# Recognizing a STAS/SEC14 domain with a helical minibinder

A surface that mixes hydrocarbon with polar groups poses a problem of compensation. Covering the hydrocarbon is favorable, but each polar group covered along with it loses water and needs a new partner. The site studied here, on a STAS/SEC14 domain-containing protein from Cytophagales, presented such a mixture across its helices, strands and loops.

Target sequence: MSAALQDIVDLSFRDDLGLLFSRWLRQVDDAEVRQGYEASLALAAPRRARYWLLDMRRRGMVSTAATRWVMEAFLPRLVATLSGHVYLAYLISPAHESELPSVVSNAPPADDRCRVQVFTDEPSAMQWLAHNRQLNLPHAQSTPTTTGT

Starting minibinder, 65 residues: NDDDDDDDEEEEEKFFEKMDNIMDKFKKKKGSLSEEEYYEKGGAIDALFIYYYLYLLRKKKKKKQ

Structure prediction before any mutation:
């Protein structure tokens, strides 16, 4: 079922981190963008994966219509399907244009159920996702206990 | 002219117009950029539009309260 999508996006879920990785492999057209986002949701839904890293460094740009579809149709359905706060970290190459750093640093306090942030390095994206996941965990205070057999 | 409620719709329409213009201008650079540069910058532009749109929606939501 998802074999045709292997050329478009590399999807994985790290159970230990609670993170879904959606790594775009090449430039895609409008239909392929929709297929990749739908496949990402299909992976996320049974796992209740609300913390996504979307690697955009190789995907390229799509049409305005496809981007609007993500904004106006897909993201609301994503939130409804996962029934909780969703965090999307978009990983991009360092911008040559001067606007990105000021936008990223001015992230307002969010009371939305869907939060999007843009990063130019993967460790920062991972840290942001891990931080928000930890804040949303119900009382995860147990220290790891190594029990000998 | 009564512009009281039309400002939000006009601002959103201007956002999509700017998005179209930026995307069109960037597509014209395809021949002058390496293939790798073109795809990297294209993905960044797309992600930034998604971020700005959600920022715009949050501003509209606060104004209605």
């Amino acid at each position: 079922m998802s074999a045709a999508l292997q050329d478009i996006v590399d999807l994985s879920f790290r159970d230990d981190l609670g993170l879904l990785f959606s790594r775009w492999l090449r430039q895609v057209d409008d239909a392929e963008v929709r297929q990749g986002y739908e496949a990402s949701l299909a992976l996320a839904a049974p796992r209740r994966a609300r913390y996504w890293l979307l690697d955009m460094r190789r995907r390229g740009m799509v049409s305005t219509a496809a981007t609007r579809w993500v904004m106006e149709a897909f993201l609301p359905r994503l939130v409804a399907t996962l029934s909780g706060h969703v965090y999307l970290a978009y990983l991009i190459s360092p911008a040559h244009e001067s606007e990105l750093p000021s936008v990223v640093s001015n992230a307002p306090p969010a009371d939305d159920r869907c939060r999007v942030q843009v990063f130019t390095d993967e460790p920062s994206a991972m840290q942001w996702l891990a931080h928000n996941r930890q804040l949303n965990l119900p009382h995860a205070q147990s220290t790891p206990t190594t029990t000998g057999t | 002219n009564d512009d009281d409620d039309d400002d939000d719709e006009e601002e959103e329409e201007k956002f999509f117009e700017k998005m179209d213009n930026i995307m069109d201008k960037f597509k014209k650079k395809k021949g002058s950029l390496s293939e790798e540069e073109y795809y990297e910058k294209g993905g960044a532009i797309d992600a930034l539009f998604i971020y700005y749109y959600l920022y715009l929606l949050r501003k509209k939501k606060k104004k209605k309260q």

All structures and changes in binding described here were computed rather than measured. Each mutant was made from, and compared with, the best design up to that point, called the baseline.

## The target's helical face and H96

The first mutant carried F16T, in binder helix 1, where the phenylalanine had rested against target R68. With F16T introduced, the predicted affinity fell sharply. No reliable bound arrangement emerged, so the cause could only be inferred: a small polar side chain probably could not replace a broad ring lying along the arginine.

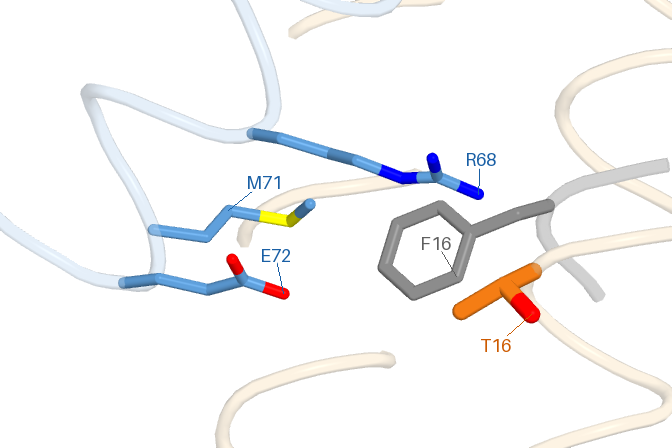
F16T beside target R68, M71 and E72, with the old side chain gray, the new one orange and the target's residues blue. The close-ups each come from a single predicted structure, whose polar contacts are dashed; the text follows the consensus of the predictions, so the two can differ.

K41R exchanged one long cation for another in binder helix 2, where the lysine had touched target H96. This mutant was expected to bind about as avidly as the baseline and was not kept. Arginine preserved the contact and added a salt bridge to target E99, while binder I45 reached target L100. The new ion pair may only have repaid the cost of shedding water.

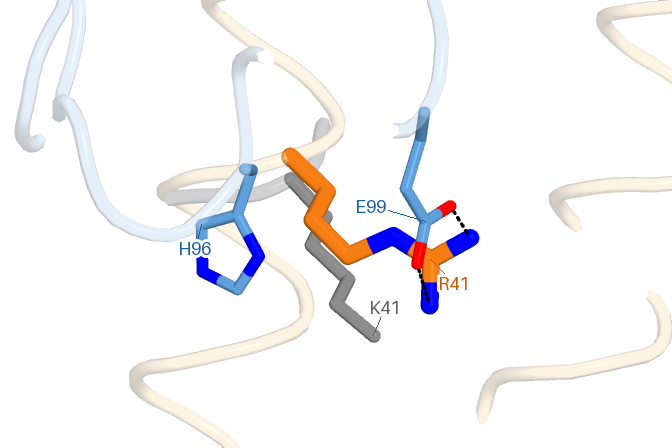
K41R with target H96 and E99.

M23Q replaced a helix 1 methionine that lay against target M61 and T64. Following this substitution, the binder was predicted to bind more tightly, and it became the baseline. Glutamine retained both contacts and hydrogen-bonded to the side chain and backbone of T64; binder E40 also gained a hydrogen bond to target S93. An amide of similar reach to methionine probably helped by satisfying polar groups on the surface it covered.

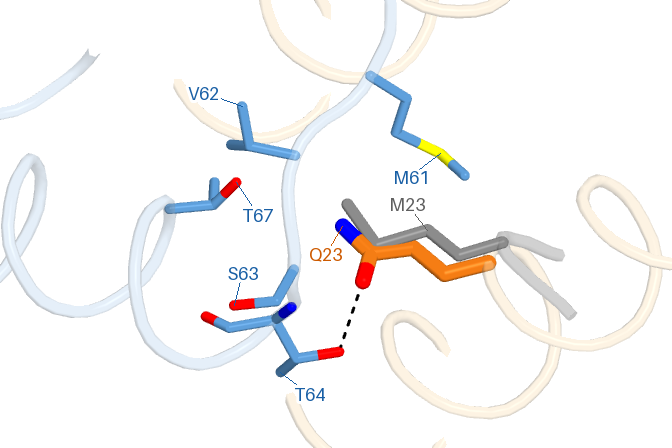
M23Q with target M61, V62, S63, T64 and T67.

F16A removed the binder ring that now touched target R68, M71 and E72. With alanine in its place, the computed affinity dropped steeply, and the mutant was discarded. The binder could not be placed on the target with confidence. Since alanine is nonpolar, lost contact surface explained the results at this position better than polarity did.

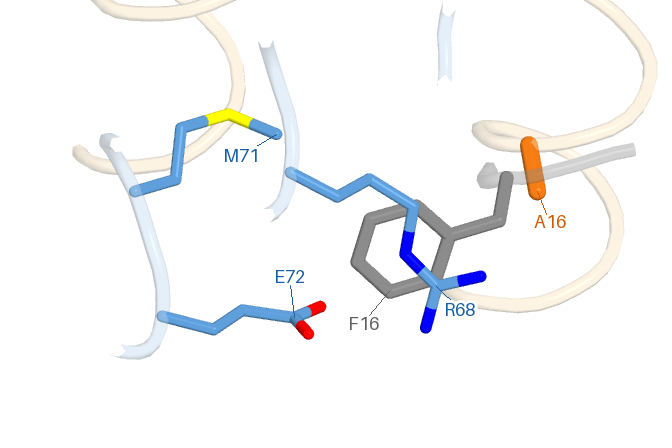
F16A with target R68, M71 and E72.

K41T put a short, neutral side chain where the binder's lysine met target H96. The mutant was expected to bind more avidly than the baseline and was carried forward. Threonine both touched and hydrogen-bonded to H96, while binder Y51 shifted from target V103 to P101. A hydroxyl held near the backbone plausibly engaged the histidine at less cost in flexibility than lysine or arginine.

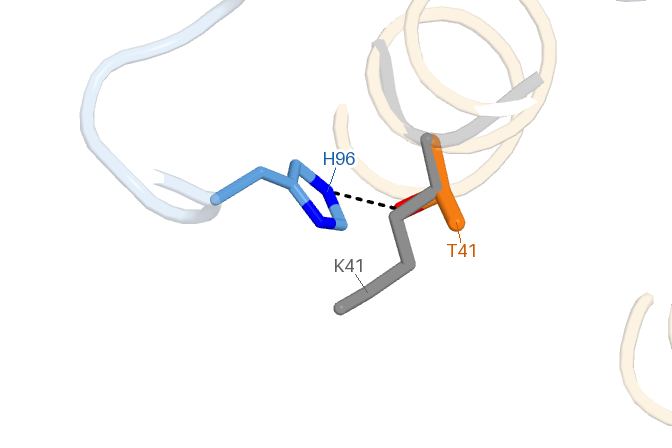
K41T beside target H96.

## The D112 loop and the surface around target M71

R58A shortened a helix 2 arginine that only grazed target D112. Following R58A, modelled binding was about as tight as before, and arginine was retained. Alanine lay against target P108 and P109, and binder Y51 and Y52 gained contacts with target V103 and P101, respectively. The charge apparently contributed little that these contacts could not replace.

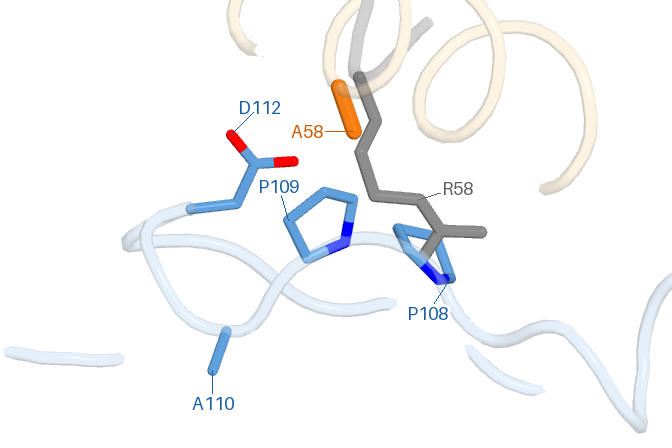
R58A with target P108, P109, A110 and D112.

I50Y enlarged a binder residue nestled against target M71, Y90 and V116. With tyrosine introduced, the predicted affinity held steady, leaving the baseline unchanged. The ring touched target T67, V70, M71 and Y90 and hydrogen-bonded to target R59, but no longer met V116. Other contacts came and went along both binder helices, suggesting that the larger group was accommodated through a roughly even trade.

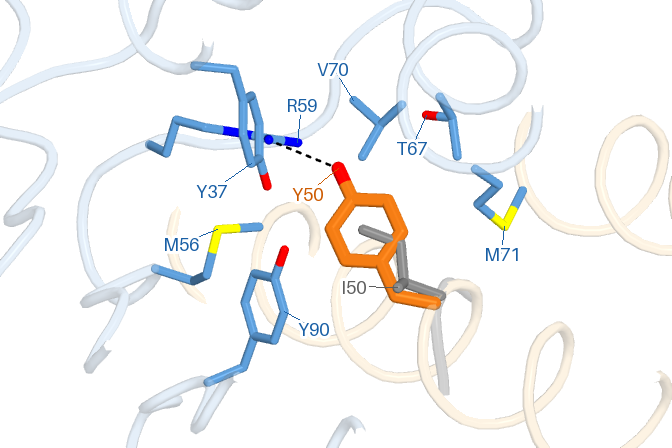
I50Y among target residues including R59, T67, V70, M71 and Y90.

F16I placed a branched aliphatic group where the binder's ring met target R68 and M71. This mutant was expected to bind less avidly than the baseline and was set aside. Isoleucine touched target T64 and R68 but lost M71. The penalty was milder than with threonine or alanine, suggesting that hydrophobic bulk supplied part of what the longer, flatter phenylalanine offered.

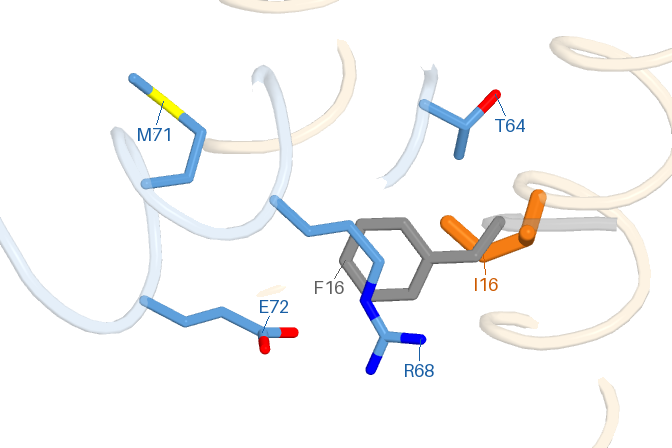
F16I with target T64, R68, M71 and E72.

F49W expanded a helix 2 ring that made only glancing contact with target T67 and M71. Following the substitution, the binder was predicted to bind less tightly, so phenylalanine stayed. Tryptophan merely brushed M71, and although binder L54 gained target C114, binder Q23 lost a hydrogen bond to the backbone of target V62. The indole may have disturbed its neighbors without covering more of the target.

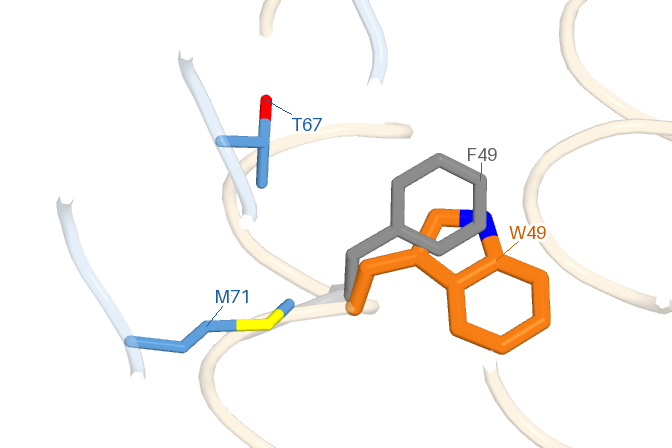
F49W with target T67 and M71.

## Target I92, T64 and L75

A44E introduced a carboxylate where the binder's methyl group sat against target I92 and H96. With glutamate present, the computed affinity fell greatly, and the mutant was dropped. No dependable model of the complex resulted. Crowding and the burial of charge beside an isoleucine were both plausible causes, and this substitution could not separate them.

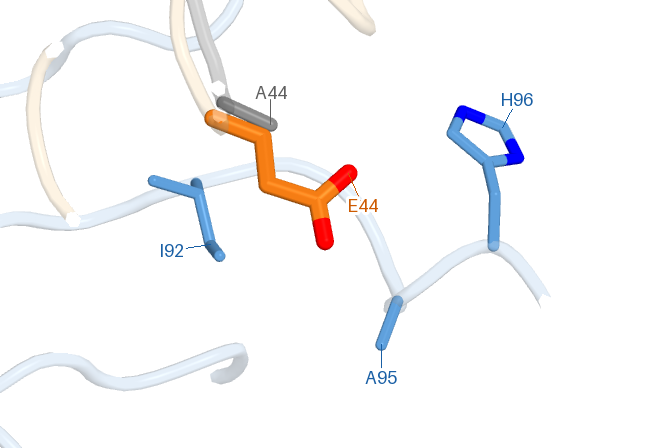
A44E with target I92, A95 and H96.

Q23Y replaced the binder glutamine that touched target M61 and T64 and hydrogen-bonded to the T64 hydroxyl and the V62 and T64 backbone. The mutant was expected to bind about as avidly as the baseline and was not adopted. Tyrosine spread over target M61, S63, T64 and T67, with a hydrogen bond to T67. Like glutamine, and unlike methionine, it combined surface contact with hydrogen bonding, which may explain their equivalence.

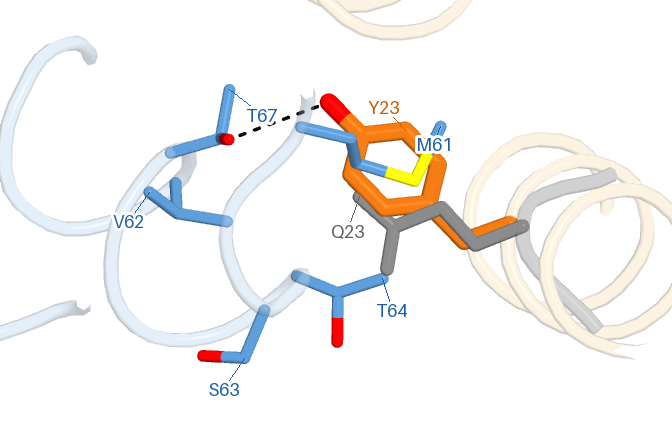
Q23Y with target M61, V62, S63, T64 and T67.

D20T altered a helix 1 aspartate that leaned on and hydrogen-bonded to target T64. Following D20T, predicted binding was essentially unchanged, and aspartate remained. Threonine preserved the hydrogen bond, though binder Y39 lost one to target Q27. A polar partner for T64 seemed sufficient, with or without a charge.

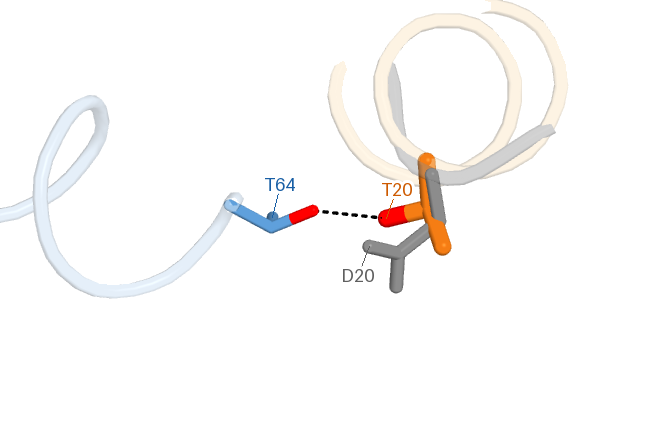
D20T beside target T64.

L54E changed a helix 2 leucine seated against target L75 and V116. With L54E introduced, the modelled affinity fell, and leucine was kept. Glutamate touched the same residues, and binder K29 gained a salt bridge to target E99, but binder T41 lost its hydrogen bond to target H96. The likely difficulty was that aliphatic neighbors could not compensate a carboxylate for lost water.

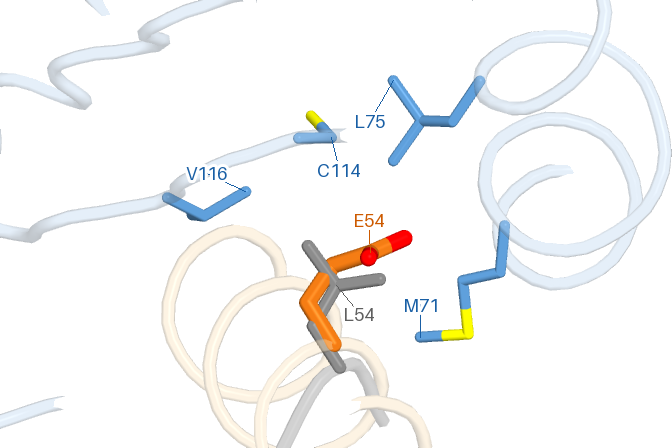
L54E with target M71, L75, C114 and V116.

M19I exchanged hydrophobic residues in helix 1, where methionine spanned target T64, T67 and M71. The mutant was expected to bind less avidly than the baseline and went no further. Isoleucine reached only T64. Despite their similar volumes, the longer, unbranched methionine apparently followed the target helix better.

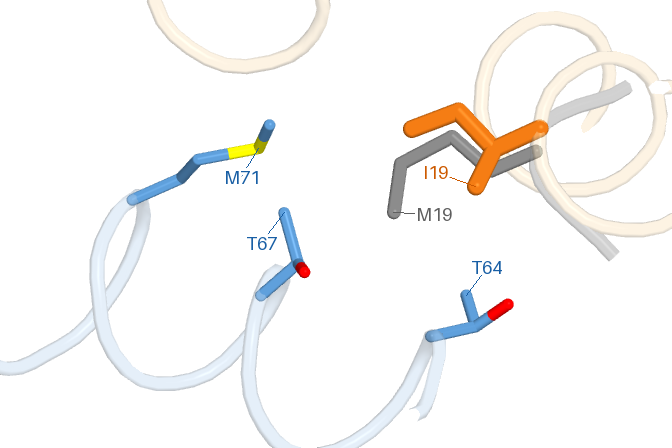
M19I with target T64, T67 and M71.

## The target's G60 loop and strands

G42N added a side chain where a helix 2 glycine lightly touched target G60 and M61. Following G42N, the binder was predicted to bind far less tightly, and glycine was retained. Its position on the target became uncertain. There was probably too little room for asparagine, whether against the target loop or within the binder itself.

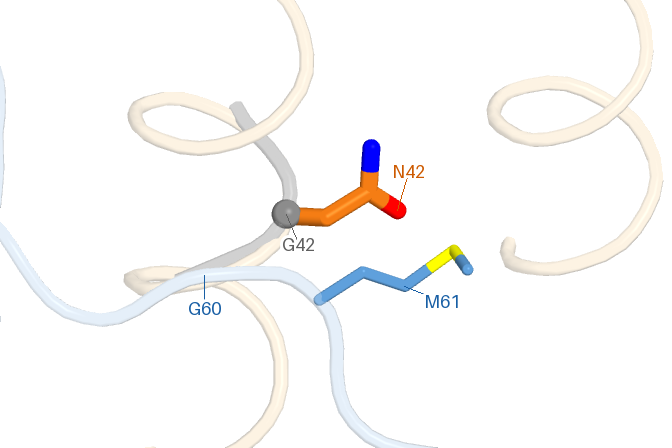
G42N with target G60 and M61.

Y39I/K62A combined substitutions in helix 2. Binder Y39 had contacted target Q27 and G60, hydrogen-bonding to Q27 and, backbone to backbone, to G60; binder K62 had no persistent target contact. With both introduced, the predicted affinity rose, and this mutant became the baseline. I39 lay against target Q27 and R58 without those hydrogen bonds, while A62 still had no regular partner. The contacts did not readily explain the gain, and neither substitution could be credited alone.

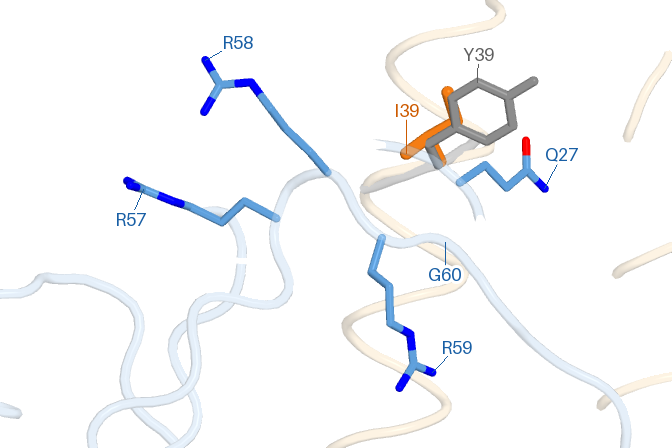
Y39I with target Q27, R57, R58, R59 and G60.

L48T replaced a binder leucine that bridged target P101 and V118. This mutant was expected to bind less avidly than the baseline and was not retained. Threonine kept P101 and hydrogen-bonded to the backbone of target E99, but both it and binder Y51 lost touch with V118. New polar contacts, including a salt bridge from binder E13 to target R68, apparently did not repay the lost hydrophobic cover.

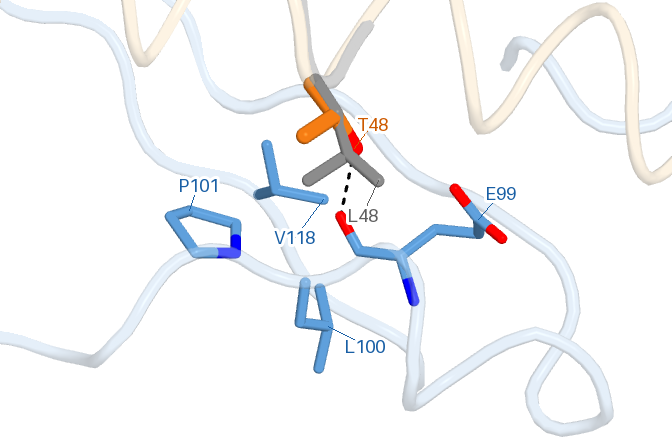
L48T with target E99, L100, P101 and V118.

A47F added a ring to the binder alanine facing target Y90. Following A47F, computed binding was much weaker, and alanine stayed. Phenylalanine reached target Y90, V104, V116, Q117 and V118, yet binder Q23 and T41 lost hydrogen bonds to target T64 and H96, respectively. The ring may have acted as a wedge, making local contacts while unseating the wider interface.

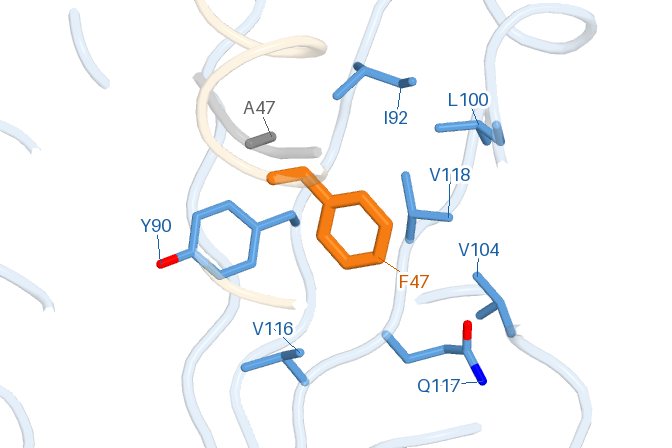
A47F among target residues including Y90, V104, V116, Q117 and V118.

G43S changed a binder glycine that skimmed target M56, G60, M61 and I92. With serine introduced, the predicted affinity held steady, and the baseline stood. Serine touched M56 and hydrogen-bonded to the backbone of M56 and G60, while binder D46 traded its hydrogen bond to target T67 for one to the backbone of target V62. A small hydroxyl seemed to fit, with gains and losses balancing.

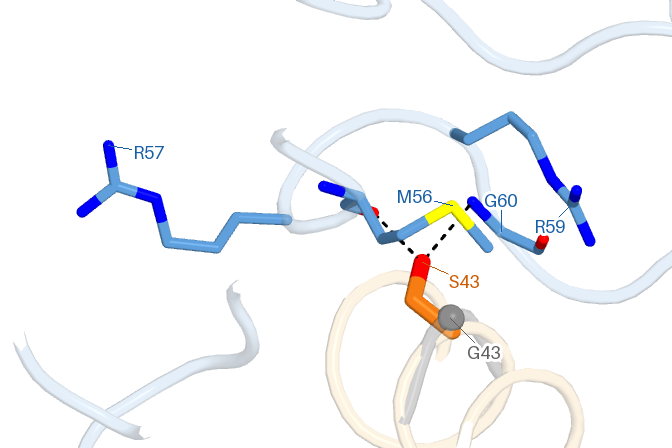
G43S with target M56, R57, R59 and G60.

## The interface as a whole

The best design carried M23Q/Y39I/K41T/K62A. It was predicted to bind far more tightly than the starting minibinder, and its interface was modelled with confidence.

Final sequence: NDDDDDDDEEEEEKFFEKMDNIQDKFKKKKGSLSEEEYIETGGAIDALFIYYYLYLLRKKKAKKQ

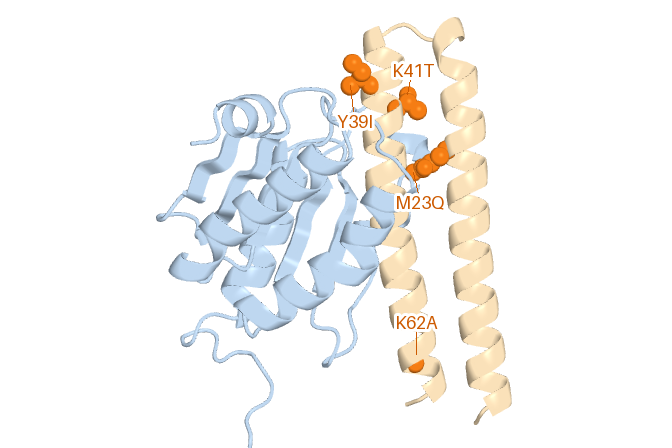
The whole final complex, with the target pale blue, the binder pale orange and the side chains that differ from the start as orange spheres.

The predictions favored a binder with hydrophobic side chains of particular shapes: aromatic F16 and flexible M19 along the target helix bearing T64 and R68, L48 against target P101 and V118, and L54 against target L75 and V116. They also favored polar groups that hydrogen-bonded to the surface they covered, namely glutamine or tyrosine at binder position 23 and threonine at 41, facing target H96. Binder I39 and A62 were supported only as a pair. There was latitude for threonine at binder position 20, serine at 43, tyrosine at 50 and alanine at 58.

Where helix 2 approached the target closely, the predictions favored keeping binder G42, A44 and A47 small, and F49 no larger. The changes to avoid were added bulk at those positions, charge against the target's aliphatic patches, and shorter replacements for the hydrophobic anchors, even when the substitution brought new contacts of its own.